Minibinder variants against an Actinomycetes 2'-5' RNA ligase family protein

The binder covers a target surface made of a helix, neighbouring strands and their loops, where aromatic and aliphatic side chains lie among arginines and acidic residues. The target is a 2'-5' RNA ligase family protein from Actinomycetes, and the binder is a three-helix protein of 68 residues. All structures and binding outcomes here are computed, and none is measured.

Target sequence: MLDQRTPLPRRGFVPVPVAADLSVVLGKVASFLEMFPGLPAPSLTVDSDSFHVQFSFLPSDVLFPSVARVARAFGTEPHLRQMSDGHWHFTARGCWQGLDVAVFASVSLATDEDRLGEAAA

Starting binder: ESDLLRKILSGDAEFIQSPEEREIIASALDRAIDRLKRRGGSPSDERYRRKLEKLRARTEEAYAALSQ

Predicted complex (target, then binder):
């Protein structure tokens, strides 16, 4: 049984990606961004097999089309899901040059309705 | 408020001009609204359903305006 607490590789396999491996992945991420030049600037999270493209702090009239453009290009249906009270994600998933991709917008729904509900109450 | 949003959208008009993208958004909103209806309508679910329905209506308005 392997000891999963080992901080460095010991089994003739390198479980921690090296910087050169991520350089290849970053090249693929760059080509993704070039495919969609009109998207707002995202936050990016890049792993060895995947990347996430996140849009936040923009109007919903920008957030929803940003994700939908990617969903159309992937040929996938995006999903709107509640993550916590008032915080929703609108997510398109797909595959880009062998990488798993999630492109999502963080949408706040509770702020406007909570304020209106408080005033009405 | 709407002037700033309109300027952003006008600056990227080609980014938002696809009727297919609007249909994708509308379909996702419809599915989320239906899901909230099926969950039995807690007060919280009812508030989110109304918010999503407002967004759904705005999707139709925004598309109609951009199609001019």
């Amino acid at each position: 049984m392997l000891d999963q607490r080992t901080p460095l590789p010991r089994r003739g396999f390198v479980p921690v990606p090296v910087a050169a491996d991520l350089s290849v992945v970053l090249g693929k991420v760059a080509s993704f961004l070039e495919m969609f030049p009109g998207l707002p600037a995202p936050s990016l999270t890049v792993d060895s097999d995947s990347f996430h493209v996140q849009f936040s702090f923009l109007p919903s009239d920008v957030l929803f089309p940003s994700v939908a453009r990617v969903a159309r290009a992937f040929g996938t249906e995006p999903h709107l899901r509640q993550m916590s009270d008032g915080h929703w994600h609108f997510t398109a998933r797909g595959c880009w040059q062998g990488l798993d991709v999630a492109v999502f917008a963080s949408v706040s729904l509770a702020t406007d309705e909570d304020r209106l509900g408080e005033a009405a109450a | 408020e709407s002037d700033l949003l309109r300027k952003i959208l006008s600056g990227d008009a080609e980014f938002i001009q696809s009727p297919e993208e609007r249909e994708i958004i509308a379909s996702a909103l419809d599915r989320a609204i239906d899901r909230l209806k099926r969950r039995g309508g807690s007060p919280s679910d009812e508030r989110y359903r109304r918010k999503l329905e407002k967004l759904r209506a705005r999707t139709e308005e925004a598309y109609a305006a951009l199609s001019q």

At the start, binder helix 2 lies across target Phe64, Ala68, Pro78 and Leu80, while helix 3 reaches target Trp88 and Leu109. All mutations are in the binder. Each variant is made from, and compared with, the working design, which is replaced only when predicted binding improves.

1. If Glu20 to Asp and Tyr48 to Ile are made, binding is predicted to be poorer. Asp20 keeps the salt bridge to target Arg72. Tyr48 rests against target Gln82, Gly86, Trp88 and Leu109 and hydrogen bonds to Asp85 and the Gly86 backbone, whereas Ile48 reaches only Trp88. Losing the long, hydroxyl-bearing ring is the likelier cause, although neither mutation is isolated.

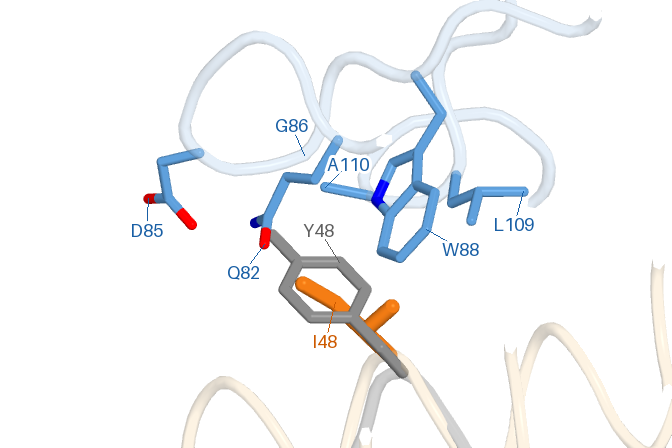
Tyr48 to Ile near target Gln82, Asp85 and Trp88, with the old side chain gray, the new one orange and target residues blue. These views use one predicted model apiece and draw its polar contacts as dashes; a bond that most other predictions lack is treated as absent in the text.

2. The model suggests that Leu55 to Ile leaves affinity higher than before. Leu55 touches target Phe64, and Ile55 keeps that contact while adding target Ser60. Branching closer to the backbone may fit this end of the target helix better, even though binder Ala28 loses target Pro78. Ile55 enters the working design.

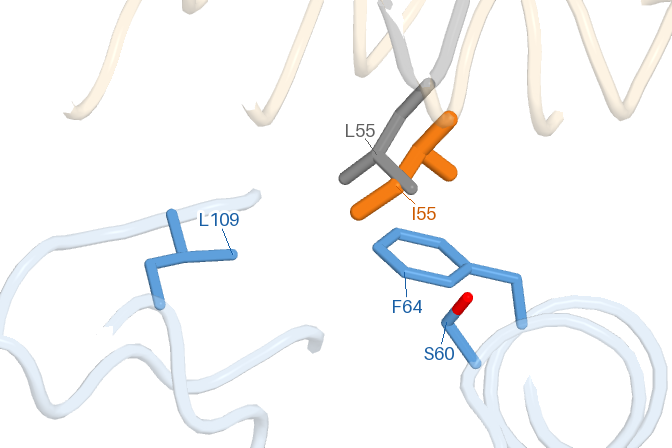
Leu55 to Ile beside target Ser60, Phe64 and Leu109.

3. The predicted grip of the variant with Ile24 to Val and Arg35 to Lys loosens sharply. The shorter Val24 still meets target Ala68 and Pro78 but misses Arg72, and Lys35 does not reproduce the arginine's hydrogen bond to the target Leu80 backbone. Binder Phe15, Glu21 and Tyr48 also lose some packing. Either mutation could contribute.

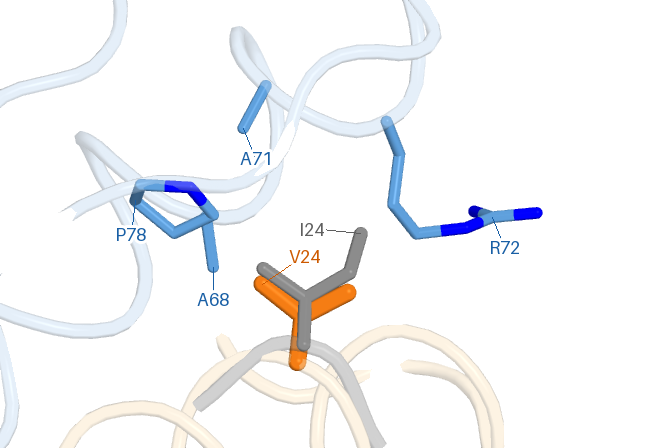
Ile24 to Val among target Ala68, Arg72 and Pro78.

4. Consider Glu14 to Asp with Lys54 to Arg. Relative to the working design, computed affinity is neither raised nor lowered. Position 14 loses a backbone hydrogen bond to target Arg69, apparently at little cost, and position 54 has no stable target partner with either side chain.

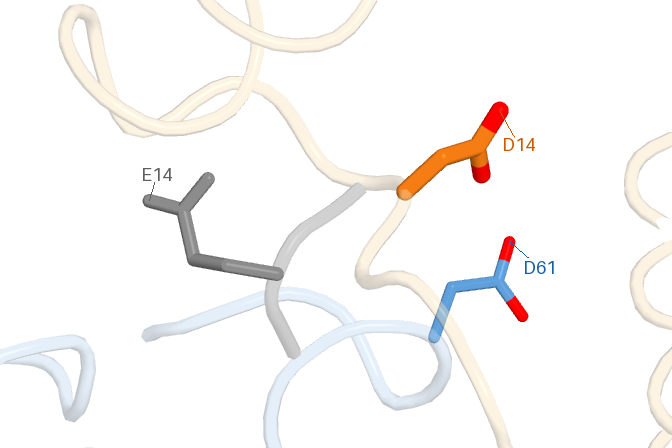
Glu14 to Asp with target Asp61, the old binder overlaid on the new pose.

5. Predicted binding after Phe15 to Trp, Ser27 to Arg and Leu36 to Val is essentially unchanged. Trp15 keeps target Pro65 but trades Gly38, Pro40 and a backbone hydrogen bond to Arg69 for Asp61 and Val62. Arg27 forms a salt bridge with target Glu77, which the serine only grazes, and Val36 stays against target Trp88. Gains and losses may cancel, or each may be small.

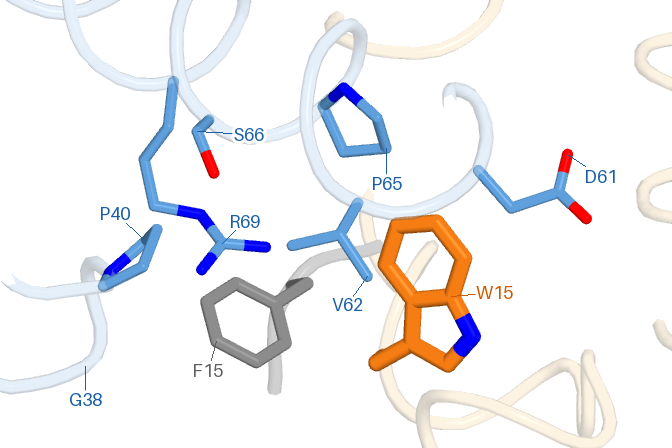
Phe15 to Trp near target Gly38, Pro40, Asp61, Val62 and Pro65.

6. For Gln17 to Leu, Lys51 to Leu and Ile55 to Leu, the computed call is weakened binding. Leu17 gains target Pro65, and position 51 moves from target Leu109 and Thr111 to Glu113. Position 55 leaves target Ser60 and Phe64 for Leu116. The result agrees with the preference for Ile55 in variant 2, though the other mutations may share the cost.

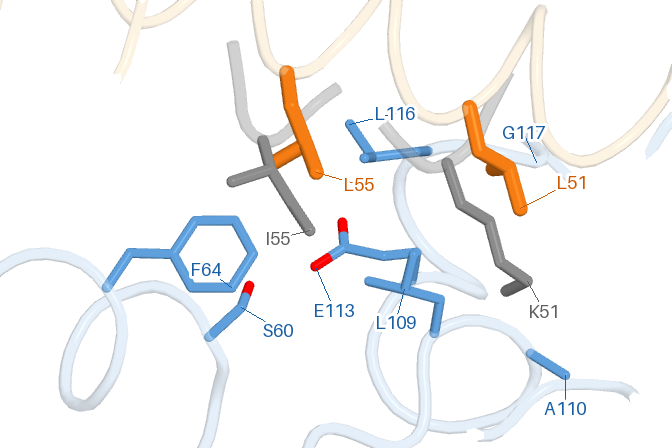
Ile55 to Leu and Lys51 to Leu with target Ser60, Phe64, Leu109, Glu113 and Leu116.

7. If Arg35 to Asn, Leu36 to Val and Lys51 to Met are made, binding is expected to be poorer. Asn35 loses the hydrogen bond to the target Leu80 backbone, while Val36 retains target Trp88. Met51 keeps target Leu109 and exchanges Thr111 for Glu113 and Leu116. Binder Leu52 also loses target Leu80, so reduced contact with that strand may outweigh a new hydrogen bond from binder Arg39 to target Gln82.

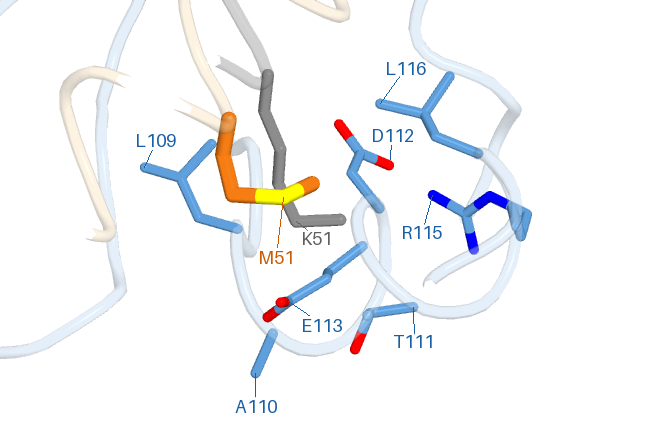
Lys51 to Met near target Leu109, Thr111, Glu113 and Leu116.

8. The model suggests that Glu21 to Gln with Ile55 to Met leaves affinity far lower than before. Glu21 forms salt bridges with target Arg69 and Arg72, which the similarly sized but neutral Gln21 only brushes. Met55 holds target Phe64 but loses Ser60. Removing the negative charge is a plausible cause, but its effect is not separated from that of Met55.

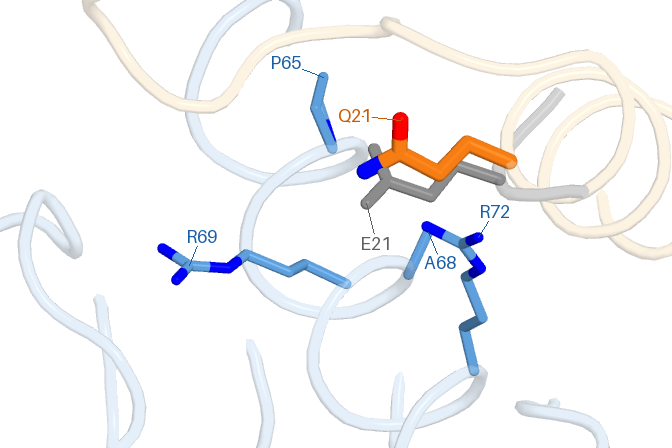
Glu21 to Gln facing target Pro65, Ala68, Arg69 and Arg72.

9. The modelled grip of the Glu21 to Trp variant loosens. The salt bridges to target Arg69 and Arg72 disappear, and the indole scarcely reaches target Ala68. The binder shifts, bringing its first helix against target Val62, Pro65 and Arg69. This single mutation suggests that the arginine-rich patch suits an acid better than a bulky aromatic.

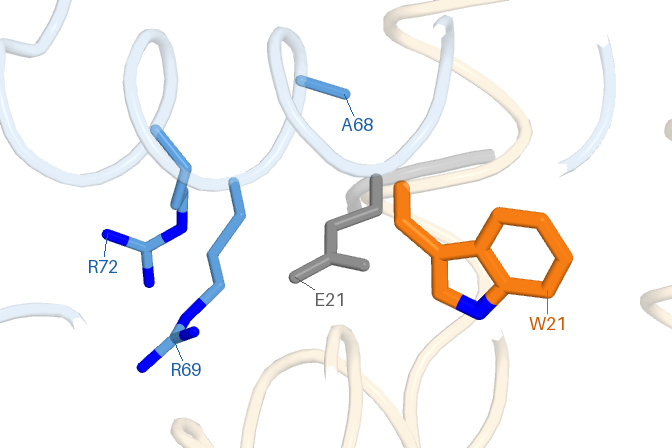
Glu21 to Trp beside target Ala68, Arg69 and Arg72.

10. Consider Ile8 to Leu with Phe15 to Leu. Predicted affinity stays about level with the working design. Position 8 lets go of target Asp61 and Val62. Leu15 takes up target Val62 in place of Gly38, Pro40 and Pro65, and keeps the backbone hydrogen bond to Arg69. An aromatic ring seems unnecessary here.

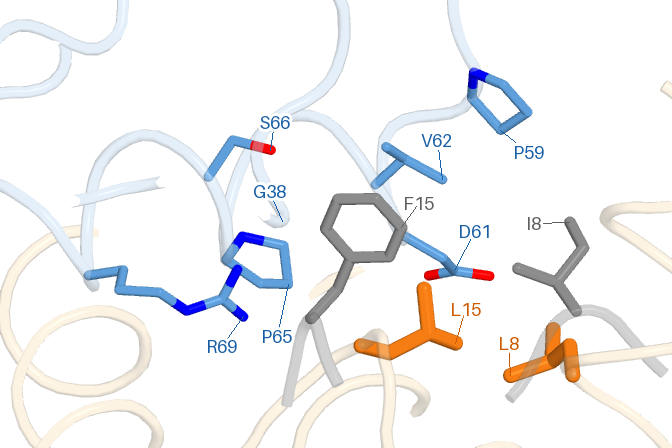
Phe15 to Leu and Ile8 to Leu near target Gly38, Asp61, Val62 and Pro65.

11. Predicted binding after Ile8 to Arg and Ser44 to Lys is improved. Arg8 gives up target Asp61 and Val62 and only skims Gly38. Ser44 hardly reaches target Asp85, whereas the longer, positive Lys44 forms a salt bridge with it, and binder Tyr48 loses its contact with that aspartate. The new charge pair is a reasonable explanation, but it is not tested alone. Both mutations are carried forward.

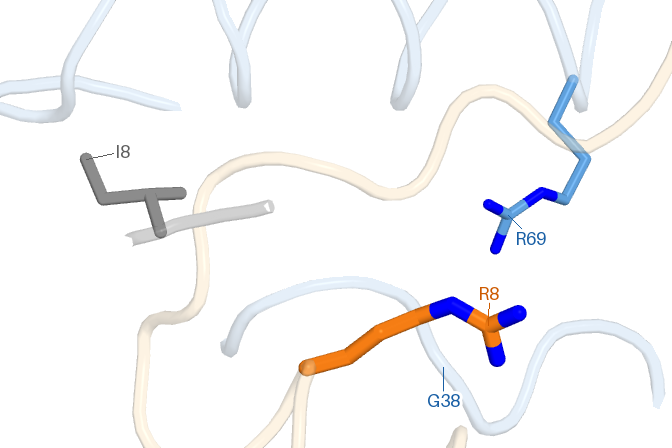
Ile8 to Arg with target Gly38 and Arg69, the old binder overlaid on the new pose.

12. For Phe15 to Leu, Glu21 to Asp and Ala32 to Met, the computed call is improved binding. Leu15 adds target Val62 to Pro65 and Ser66. Glu21, in the current pose, lies against target Ala68 and Arg69 without a salt bridge, and Asp21 keeps those contacts while pairing with Arg72. Met32 extends beyond the alanine's partner, target Leu80, to Trp88. Together these gains appear to outweigh the loss of polar bonds from binder Ser18 and Glu20 to target Arg72, and from binder Arg35 to target Leu80. All three mutations join the working design.

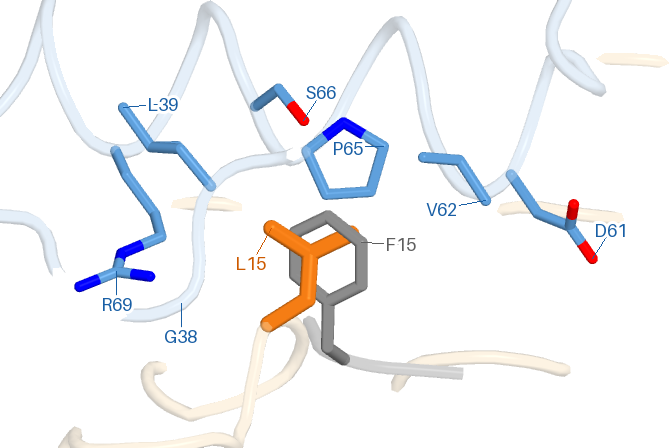
Phe15 to Leu among target Val62, Pro65 and Ser66.

13. If Asp12 to Trp, Asp21 to Gln and Tyr63 to Trp are made, binding is predicted to be much poorer. Trp12 makes new contact with target Asp61 and Pro65, while Trp63 loses the tyrosine's contact with that proline. Gln21 stays against target Arg69 and Arg72 but loses Ala68 and the salt bridge. As in variant 8, a neutral amide at position 21 accompanies a large decline, which points toward charge.

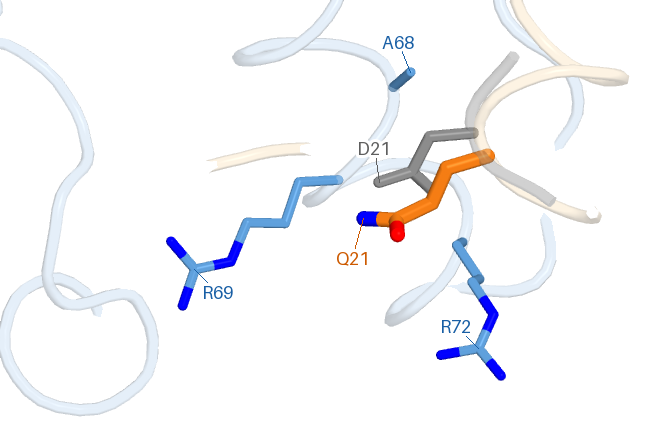
Asp21 to Gln facing target Ala68, Arg69 and Arg72.

14. The model suggests that Glu14 to Gln, Glu20 to Trp and Ile25 to Thr leave affinity far lower than before. Position 14 still only grazes target Arg69, and position 20 still leans on target Arg72. Thr25 keeps target Phe64 and Pro65 but loses Ala68, and binder Arg31 loses its salt bridge to target Glu77. A smaller, polar residue probably suits this hydrophobic patch poorly, and removing acids near the target arginines may add to the penalty.

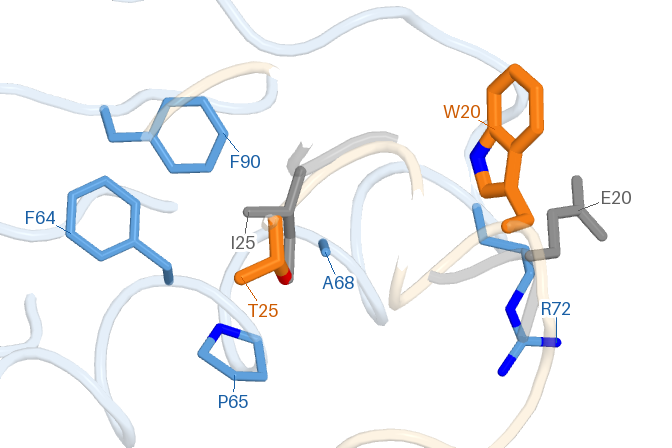
Ile25 to Thr and Glu20 to Trp with target Phe64, Pro65, Ala68 and Arg72.

15. The modelled grip of the Leu52 to Phe variant neither tightens nor loosens. Leu52 touches target Leu109, and the larger ring also reaches target Leu80 and Trp88. There appears to be room for it, but the contacts do not explain why the extra packing brings no gain. Leu52 stays.

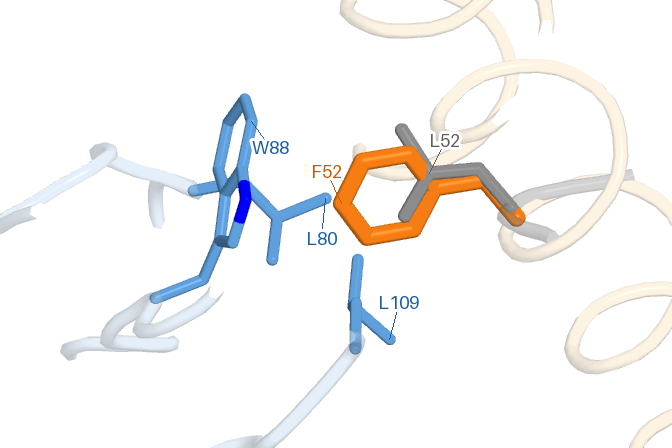
Leu52 to Phe beside target Leu80, Trp88 and Leu109.

16. Consider Gln17 to Glu together with Leu52 to Phe. Computed affinity is neither raised nor lowered. Phe52 again adds target Leu80 and Trp88, and Glu17 turns glancing contacts with target Arg69 and Arg72 into salt bridges. Since Phe52 alone is neutral, the new acid seems to add little, perhaps because binder Asp21 already engages these arginines.

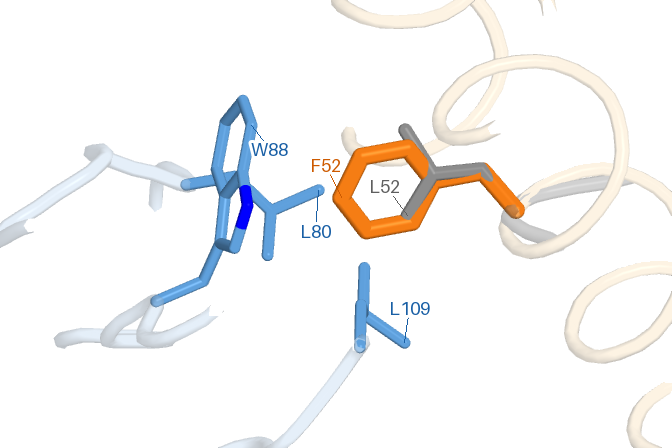
Leu52 to Phe in this variant, with target Leu80, Trp88 and Leu109.

17. Predicted binding after Leu4 to Glu, Asp21 to Pro and Ala28 to Leu is greatly reduced. The binder cannot be placed reliably, so its new contacts are unknown. In the working design, Leu4 has no lasting target contact, Asp21 pairs with target Arg72, and Ala28 sits against target Phe90. Proline removes the charge and could distort helix 2, while leucine may be too large for the alanine's space.

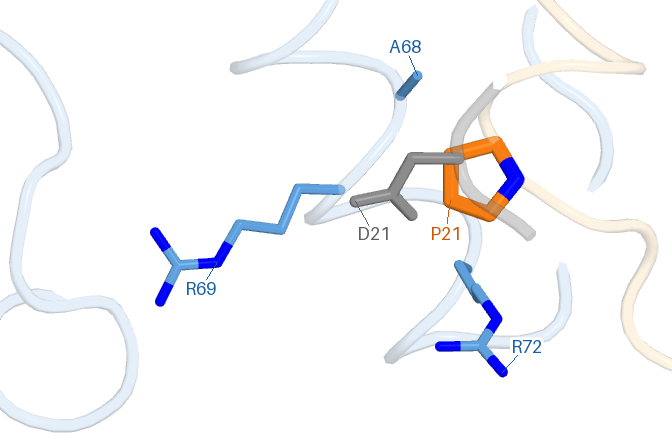
Asp21 to Pro with target Ala68, Arg69 and Arg72.

18. For Asp21 to Gln, Ile24 to Leu and Tyr48 to Phe, the computed call is greatly weakened binding. The pose is too uncertain to assign contacts. Gln21 lacks the charge that pairs with target Arg72, and Leu24 reshapes a side chain lodged among target Ala68, Arg72 and Pro78. Phe48 lacks the hydroxyl, which presumably costs the hydrogen bonds to target Gln82 and the Gly86 backbone. Any of these could contribute.

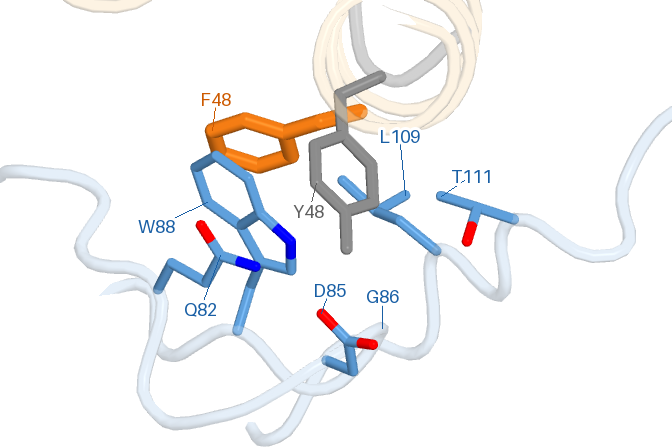
Tyr48 to Phe near target Gln82, Gly86, Trp88 and Leu109, the variant overlaid on the earlier design's pose.

The best design overall is variant 12, which has a confidently modelled interface and is predicted to bind far better than the start. It carries Ile8 to Arg, Phe15 to Leu, Glu21 to Asp, Ala32 to Met, Ser44 to Lys and Leu55 to Ile.

Final binder: ESDLLRKRLSGDAELIQSPEDREIIASALDRMIDRLKRRGGSPKDERYRRKLEKIRARTEEAYAALSQ

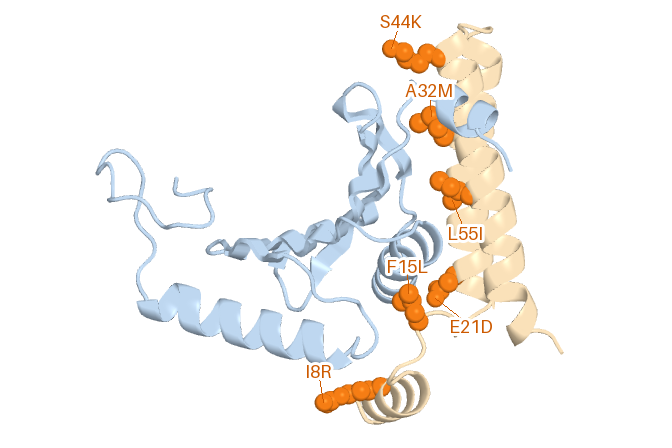
The whole final complex, with the target pale blue, the binder pale orange and side chains that differ from the start as orange spheres.

The predictions favor a binder with a closely fitted hydrophobic face. Binder Ile24, Ile25, Ala28, Leu29 and Met32 cover target Phe64, Pro65, Ala68, Pro78, Leu80, Trp88 and Phe90. Tyr48 supplies a ring for target Trp88 and Leu109, along with hydrogen bonds to Gln82 and Gly86. Isoleucine at position 55, against target Ser60 and Phe64, is the only gain traced to a single mutation.

Around that face they favor complementary charges, most clearly an acid at binder position 21 beside target Arg69 and Arg72. Binder Arg31, Lys44, Arg47 and Arg58 pair with target Glu77, Asp85, Glu113 and Asp61, respectively. Binder positions 15 and 52 accept different hydrophobic side chains, and variants with extra salt bridges from positions 17 or 27 show no predicted gain.

The main change to avoid is removing the acid at position 21, since every variant that does so is predicted to bind more weakly. On the less direct evidence of combined mutations, the predictions also disfavor replacing binder Ile24, Arg35 or Tyr48, making position 25 polar, or enlarging Ala28.